Designing a minibinder against an archaeal DUF3227 protein

The target is a DUF3227 domain-containing protein from a Candidatus Bathyarchaeota archaeon.

Target sequence: MDEFERLLLKTIDETLRYTFGDVTTQAIYDYLEKKSCPISEIPRKLNTFSIELRMILGTGRRQILGSAAILEKTILKKLCLKLGIEFNEKGPVVFSDYIKKLREVYNHGKVRKF

Starting binder sequence: NKKKKIFKIFFKEALKVNKYVIEVLFGGESSEKIIKRLEKKAEKLAKKQIKTFTFDDIDDDFFLKLMSEINKLLEELLK

The predicted pose of the binder on its target:
Amino acid sequence: MDEFERLLLKTIDETLRYTFGDVTTQAIYDYLEKKSCPISEIPRKLNTFSIELRMILGTGRRQILGSAAILEKTILKKLCLKLGIEFNEKGPVVFSDYIKKLREVYNHGKVRKF
Amino acid sequence: NKKKKIFKIFFKEALKVNKYVIEVLFGGESSEKIIKRLEKKAEKLAKKQIKTFTFDDIDDDFFLKLMSEINKLLEELLK
């Protein structure tokens, strides 16, 4: 697991524990494991993570105010802060696509340090 | 007044999410008992918070803050 994936998992964990506390967060992780998305595989199964998060939190009858979307946006904003990248409101809408974009920016930043 | 109505909408939505999470993750008779106890504690929390609520409290994180506050009550119940 590389540094980007470690930062992503740390950000997800911090956001979930802030929102739901330790007991409920562990129950969420147990649920994800039953869906073949254990914590260690979340960075490689982001679409599954996003889908199952919506199953847990409800699909949200109001897509703009859906709890899963708000949580994902919070994860993205916190990850951007950790990476020193400005959060882009016009960036990819799909969680996995935004993470892919952030990984690309992160990797290019490391290459430019020569 | 309009401030209190808006607070109640956000609070009800945050509570609804916490109840749904309990139903999905715990299920059955246990979830029903936990939800009823959570609702009672959440009503007391809402009465306290609505007294000092202003529109300046609504920021990007406001809904998550409400969900977190309600979840703290749930954690106390699960001890």

Nothing here was measured: all structures and binding effects are computational predictions.

1. Q: Should I worry that Y20R in the binder might wreck binding? A: No, it is predicted to enhance it greatly. Tyr20, in the binder's first helix, lies against target Ile56, Leu57 and Gly58. Arginine keeps those contacts and adds hydrogen bonds to the backbone of target Met55 and Ile56. Its long stem and polar tip probably suit a surface offering both nonpolar atoms and exposed carbonyls. This variant becomes the parent, the design on which further mutations are made.

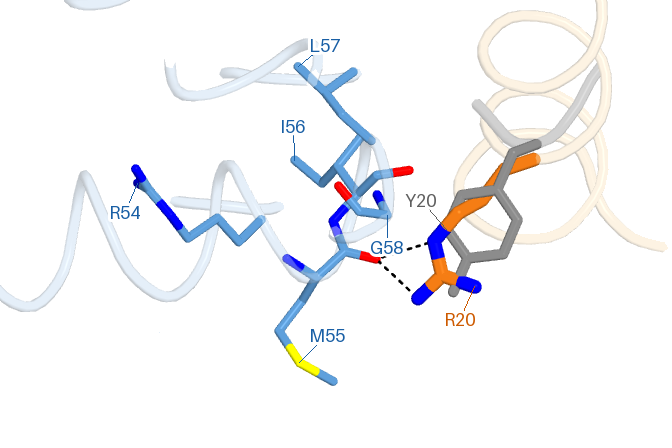
Y20R beside target Met55, Ile56, Leu57 and Gly58, with the old side chain gray, the new one orange and target residues blue. Throughout, dashed lines are the polar contacts of just the one model drawn; the description keeps to bonds found in a majority of the models.

2. Q: Would the F26L variant be a stronger or a weaker candidate? A: Much weaker, by prediction. Phe26, in a binder loop, rests on target Val23, Thr24 and Ala27, whereas leucine makes no lasting contact. Neighboring binder Leu25 also loses target Ile56. A broad ring may be needed to cover these small side chains. The parent stays.

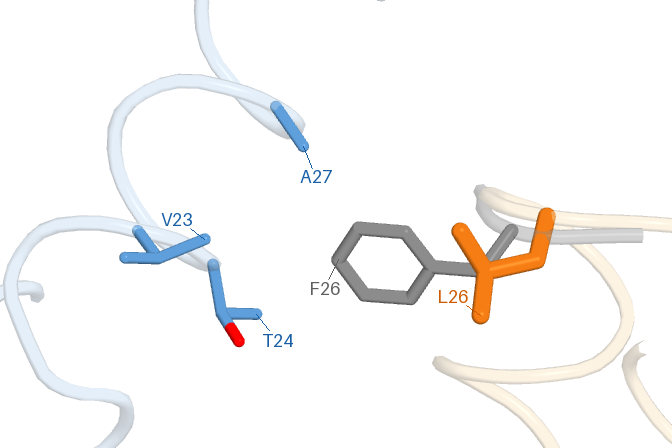
F26L with target Val23, Thr24 and Ala27.

3. Q: For binding, is L64F one to keep or toss? A: Toss; predicted binding worsens sharply. Leu64, in the binder's third helix, nestles against target Ile70, Leu71 and Thr74. With phenylalanine the complex cannot be modelled reliably, so the new contacts are unknown. The rigid ring may simply not fit.

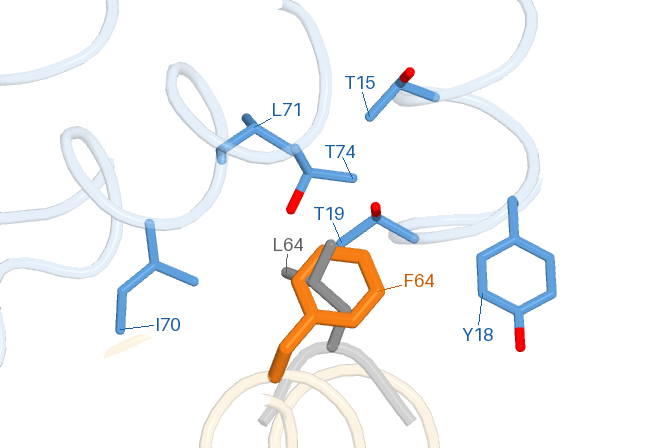
L64F with target Tyr18, Thr19, Ile70, Leu71 and Thr74.

4. Q: Is my colleague right that L25T with E75D binds more poorly than the parent? A: Yes, far more poorly in the prediction. Binder Leu25, in the first helix, meets a hydrophobic patch of target Ala27, Ile28, Tyr31 and Ile56, while binder Glu75, in the third, only grazes target residues 20 to 23. The variant has no dependable placement on the target. Small, polar threonine may cover the patch badly, but the shorter acid at 75 could share the blame. Both mutations are dropped.

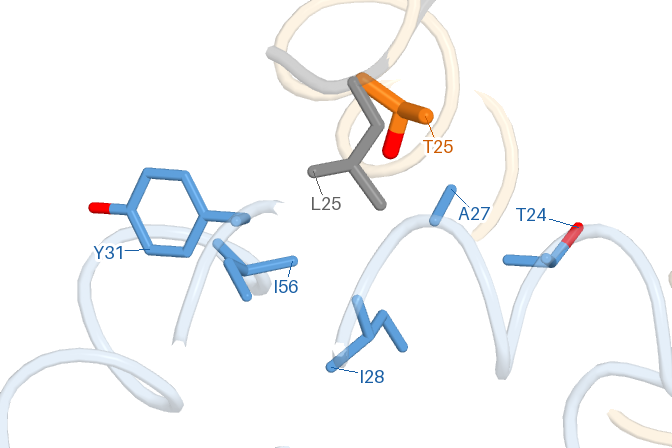
L25T with target Ala27, Ile28, Tyr31 and Ile56.

5. Q: With L25W and E75Q, does the binder become less sticky toward the target? A: Yes, it is predicted to be much less sticky. Tryptophan puts a large double ring where leucine meets the hydrophobic patch, and glutamine removes the charge at binder position 75. Again no trustworthy complex emerges. Crowding at position 25 is plausible, though the two effects cannot be separated. Neither mutation is kept.

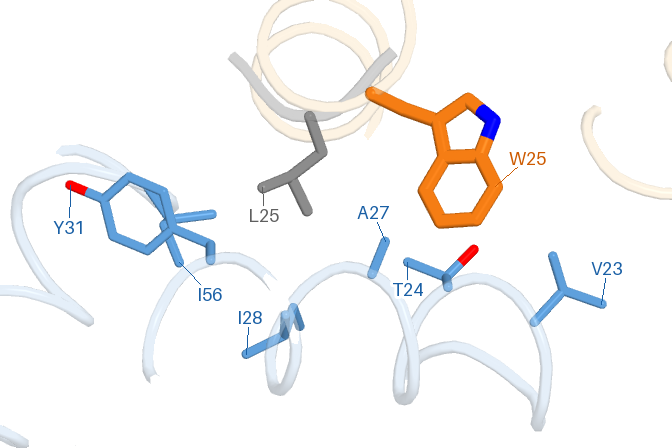
L25W with target Ala27, Ile28, Tyr31 and Ile56.

6. Q: I'm worried M67L might ruin binding. Should I be? A: No, predicted binding improves. Met67, in the binder's third helix, touches target Thr19 and Phe20. Leucine retains only Thr19, but binder Glu75 now contacts target Val23 and hydrogen-bonds to its backbone. The shorter, less flexible side chain may let the helix settle more comfortably. This is the new parent.

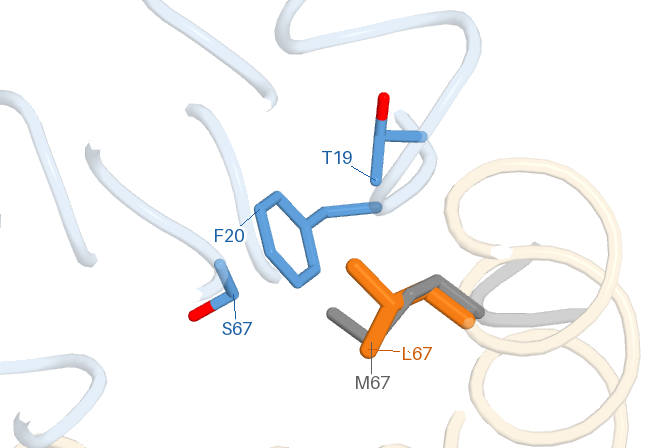
M67L with target Thr19, Phe20 and Ser67.

7. Q: Does L78F make a stronger or a weaker candidate? A: A weaker one, the prediction suggests. Leu78, near the binder's C-terminus, just brushes target Val23, and phenylalanine finds no steady partner. Binder Leu64 gains target Tyr18, but binder Phe26 and Glu75 both lose Val23. The added bulk may disturb this edge of the interface, and Leu78 stays.

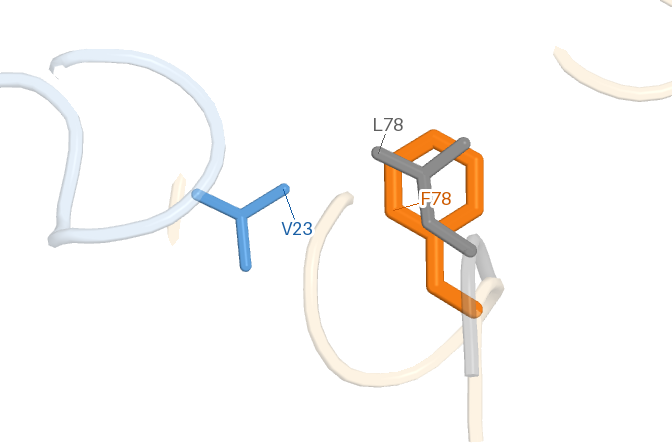
L78F with target Val23.

8. Q: Keep or toss F26Y? A: Toss; binding is predicted to worsen. Tyrosine in the binder's loop still rests on target Ala27 and forms a hydrogen bond to Thr24, but gives up close packing with Val23 and Thr24. The polar bond apparently does not repay the lost nonpolar contact, although retaining a ring costs less than switching to leucine.

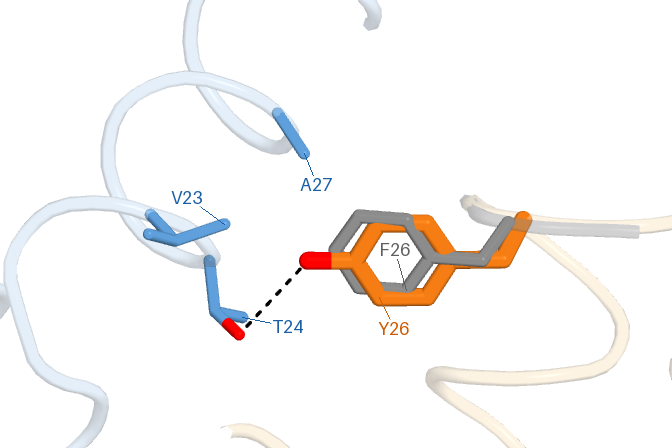
F26Y with target Val23, Thr24 and Ala27.

9. Q: My colleague thinks F26M binds more poorly than the parent. Is that true? A: Yes, the predicted loss is large. Like leucine, methionine fails to hold the target's Val23, Thr24 and Ala27. New contacts from binder Val17 to target Phe20 and binder Asp60 to target Ile70 do not compensate. Hydrophobicity alone seems insufficient here, and the binder keeps Phe26.

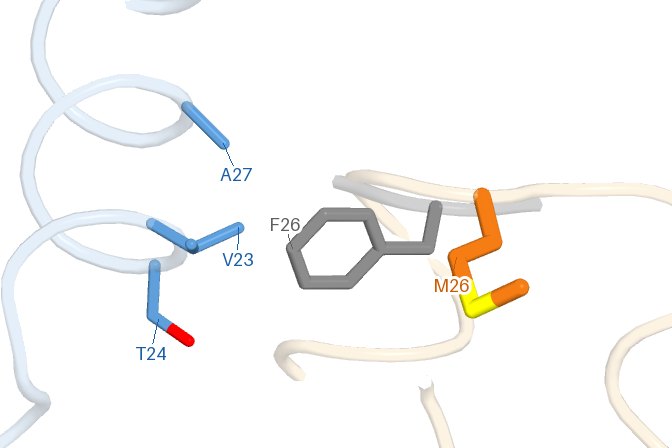
F26M with target Val23, Thr24 and Ala27.

10. Q: Does L64H leave the binder less sticky? A: Yes, far less, as computed. Histidine replaces the leucine facing target Ile70, Leu71 and Thr74, and the binding arrangement becomes too uncertain to read. Both rings tried here fare badly, which suggests a problem of shape, perhaps compounded by histidine's polarity. The parent is unchanged.

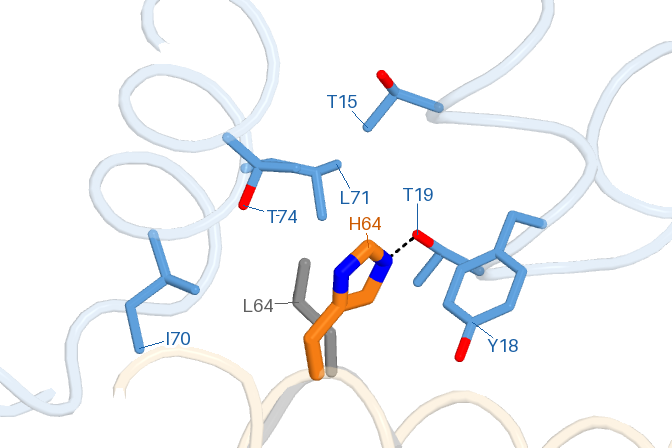
L64H with target Tyr18, Thr19, Ile70, Leu71 and Thr74.

11. Q: Could I9D together with V17S wreck binding? A: No, the pair is predicted to strengthen it. Both sit in the binder's first helix. Asp9 lies against target Ile64, which Ile9 only skims. Val17 touches target Leu57 and Ser67; serine stays against Leu57 and hydrogen-bonds to its backbone and to Ser67. Elsewhere, binder Asp60 gains a salt bridge with target Lys73 and binder Leu67 reaches target Phe20, while binder Arg20 loses target Ile56 and binder Phe26 loses target Val23. A small hydroxyl plausibly suits the polar groups near position 17, but neither mutation can be credited alone. Both enter the parent.

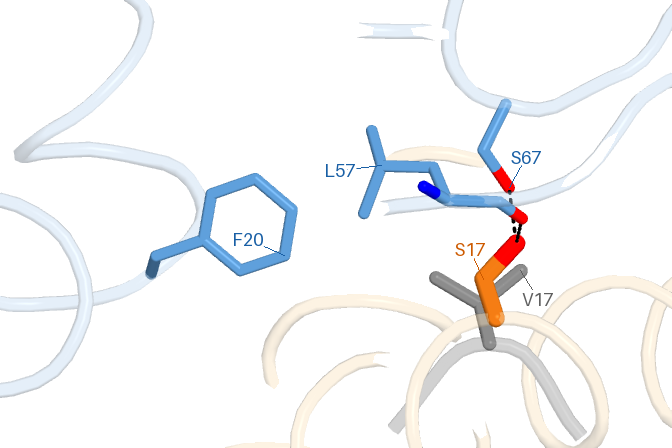
V17S with target Phe20, Leu57 and Ser67.

12. Q: Would F10K with L25M be a stronger or a weaker candidate? A: Much weaker, according to the prediction. In the binder's first helix, Lys10 reaches target Ile64, where Phe10 has no stable contact. Met25, however, keeps only Ala27 of the target's hydrophobic patch, losing Ile28, Tyr31 and Ile56, and binder Phe26 slips off target Ala27. Poorer coverage of the patch is a likely cause, though Lys10 may contribute. The pair is discarded.

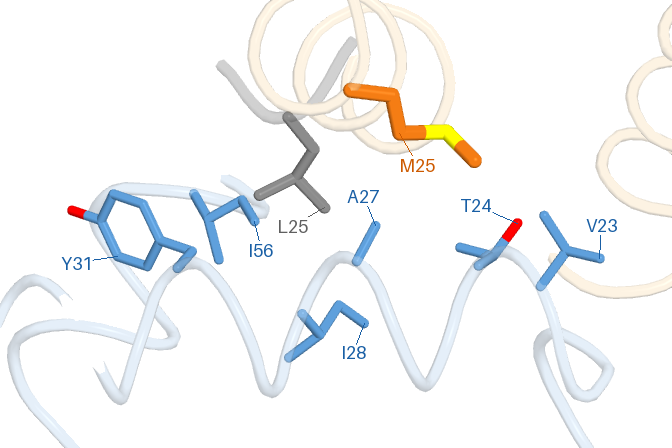
L25M with target Ala27, Ile28, Tyr31 and Ile56.

13. Q: V21L with L25M: keep or toss? A: Toss; computed binding falls steeply. Val21, in the binder's first helix, lightly touches target Thr24, Ile56 and Leu57. Leucine presses against these and also Phe20 and Ile28. Met25 meets target Thr24 and Ala27 but again abandons Ile28, Tyr31 and Ile56, and binder Phe26 again loses target Ala27. The extra contacts at 21 do not rescue the pair, and either mutation could be responsible.

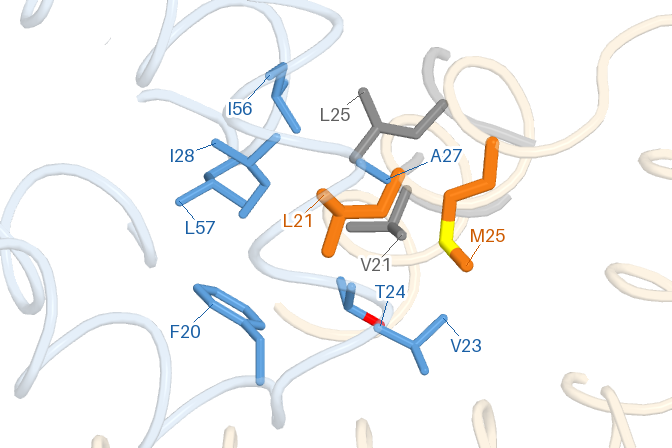
V21L and L25M with target Phe20, Thr24, Ala27, Ile28, Ile56 and Leu57.

14. Q: Is it true, as my colleague thinks, that L64I binds more poorly than the parent? A: No, predicted binding is comparable. Isoleucine keeps target Ile70 and Leu71 and trades Thr74 for Tyr18 and Thr19. Binder Arg20 regains its hydrogen bond to target Ile56, and binder Phe26 recovers target Val23 and Thr24. The site seems to accept either branched aliphatic residue. With no clear gain, the parent retains Leu64.

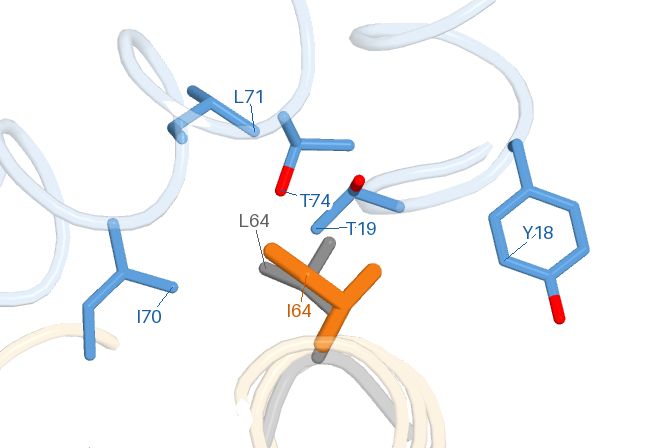
L64I with target Tyr18, Thr19, Ile70, Leu71 and Thr74.

15. Q: With E13V, does the binder become less sticky? A: Yes, it is expected to. Glu13, in the binder's first helix, forms a salt bridge with target Arg61 and lies along Ile64 and Gly66 in the same loop. Short, uncharged valine loses the bridge and makes only glancing contact with target Ile64 and Ser67. Both charge and reach probably matter, and Glu13 stays.

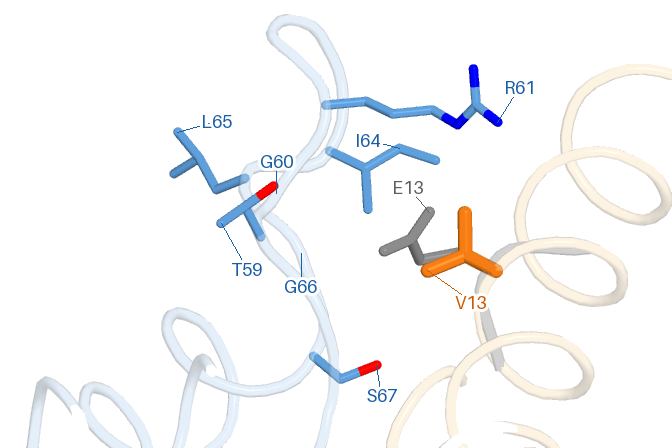
E13V with target Arg61, Ile64, Gly66 and Ser67.

16. Q: Should I worry about V21L on its own? A: Yes, binding is predicted to worsen greatly. Where valine makes only light contact, leucine pushes against target Phe20, Thr24, Ile56 and Leu57, and its backbone hydrogen-bonds to that of Ile56. The binder shifts, however: its Ser17 loses packing with target Leu57 and the hydrogen bond to target Ser67, and its Arg20 leaves target Gly58. The larger residue seems to act as a wedge, so trial 13 need not be blamed on L25M. Val21 remains.

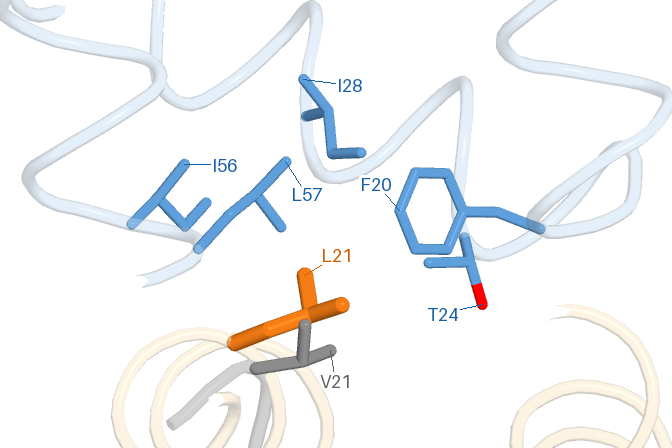
V21L with target Phe20, Thr24, Ile56 and Leu57.

17. Q: Is the N71G variant a stronger or a weaker candidate? A: Weaker, as modelled. Asn71, in the binder's third helix, sits against target Phe20 and hydrogen-bonds to Thr24. Glycine has no side chain for either job and only skirts target Thr19 and Phe20. Binder Ser68 also loses its hydrogen bond to the backbone of target Thr19. Glycine may loosen the helix as well, and it is not adopted.

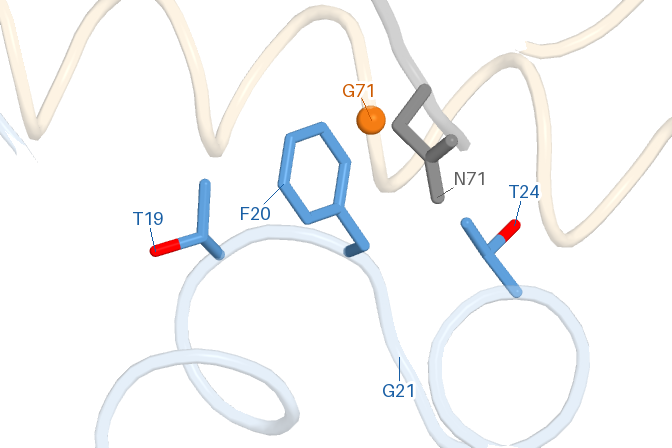
N71G with target Thr19, Phe20 and Thr24.

The best design overall is the parent from trial 11, carrying I9D, V17S, Y20R and M67L. It is predicted to bind far better than the starting binder, with a confidently modelled interface.

Final binder sequence: NKKKKIFKDFFKEALKSNKRVIEVLFGGESSEKIIKRLEKKAEKLAKKQIKTFTFDDIDDDFFLKLLSEINKLLEELLK

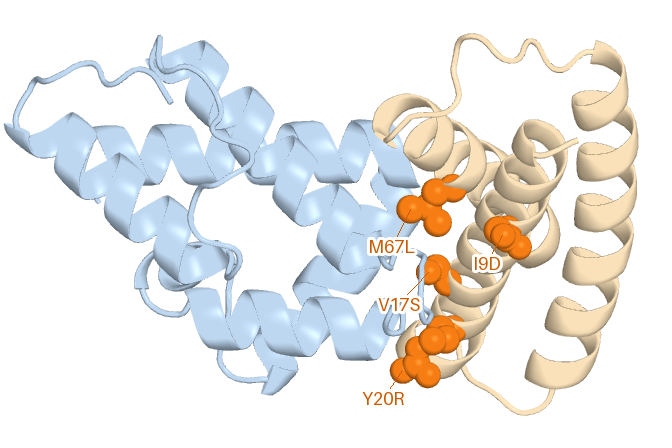
The final complex, with the target pale blue, the binder pale orange and side chains that differ from the start as orange spheres.

Along the target's residues 55 to 67, the predictions favor polar partners from the binder's first helix: Arg20 for the backbone of target Met55, and Glu13 for target Arg61. Binder Ser17, bonding to target Leu57 and Ser67, also appears useful, though it was tried only together with Asp9.

Elsewhere they favor closely fitted nonpolar side chains. Binder Leu25 covers target Ala27, Ile28, Tyr31 and Ile56, and every replacement fared badly, though always in a double mutant. Binder position 26 prefers phenylalanine over target Ala27, position 64 takes leucine or isoleucine against target Ile70 and Leu71, and position 67 prefers leucine to methionine beside target Thr19 and Phe20. Binder Asn71 adds a hydrogen bond to target Thr24.

The predictions argue against extra bulk at binder positions 21 and 78, rings at 64, losing or hydroxylating the ring at 26, and stripping away the polar side chains at 13 and 71. Added contacts seem to help only when the rest of the interface stays well seated.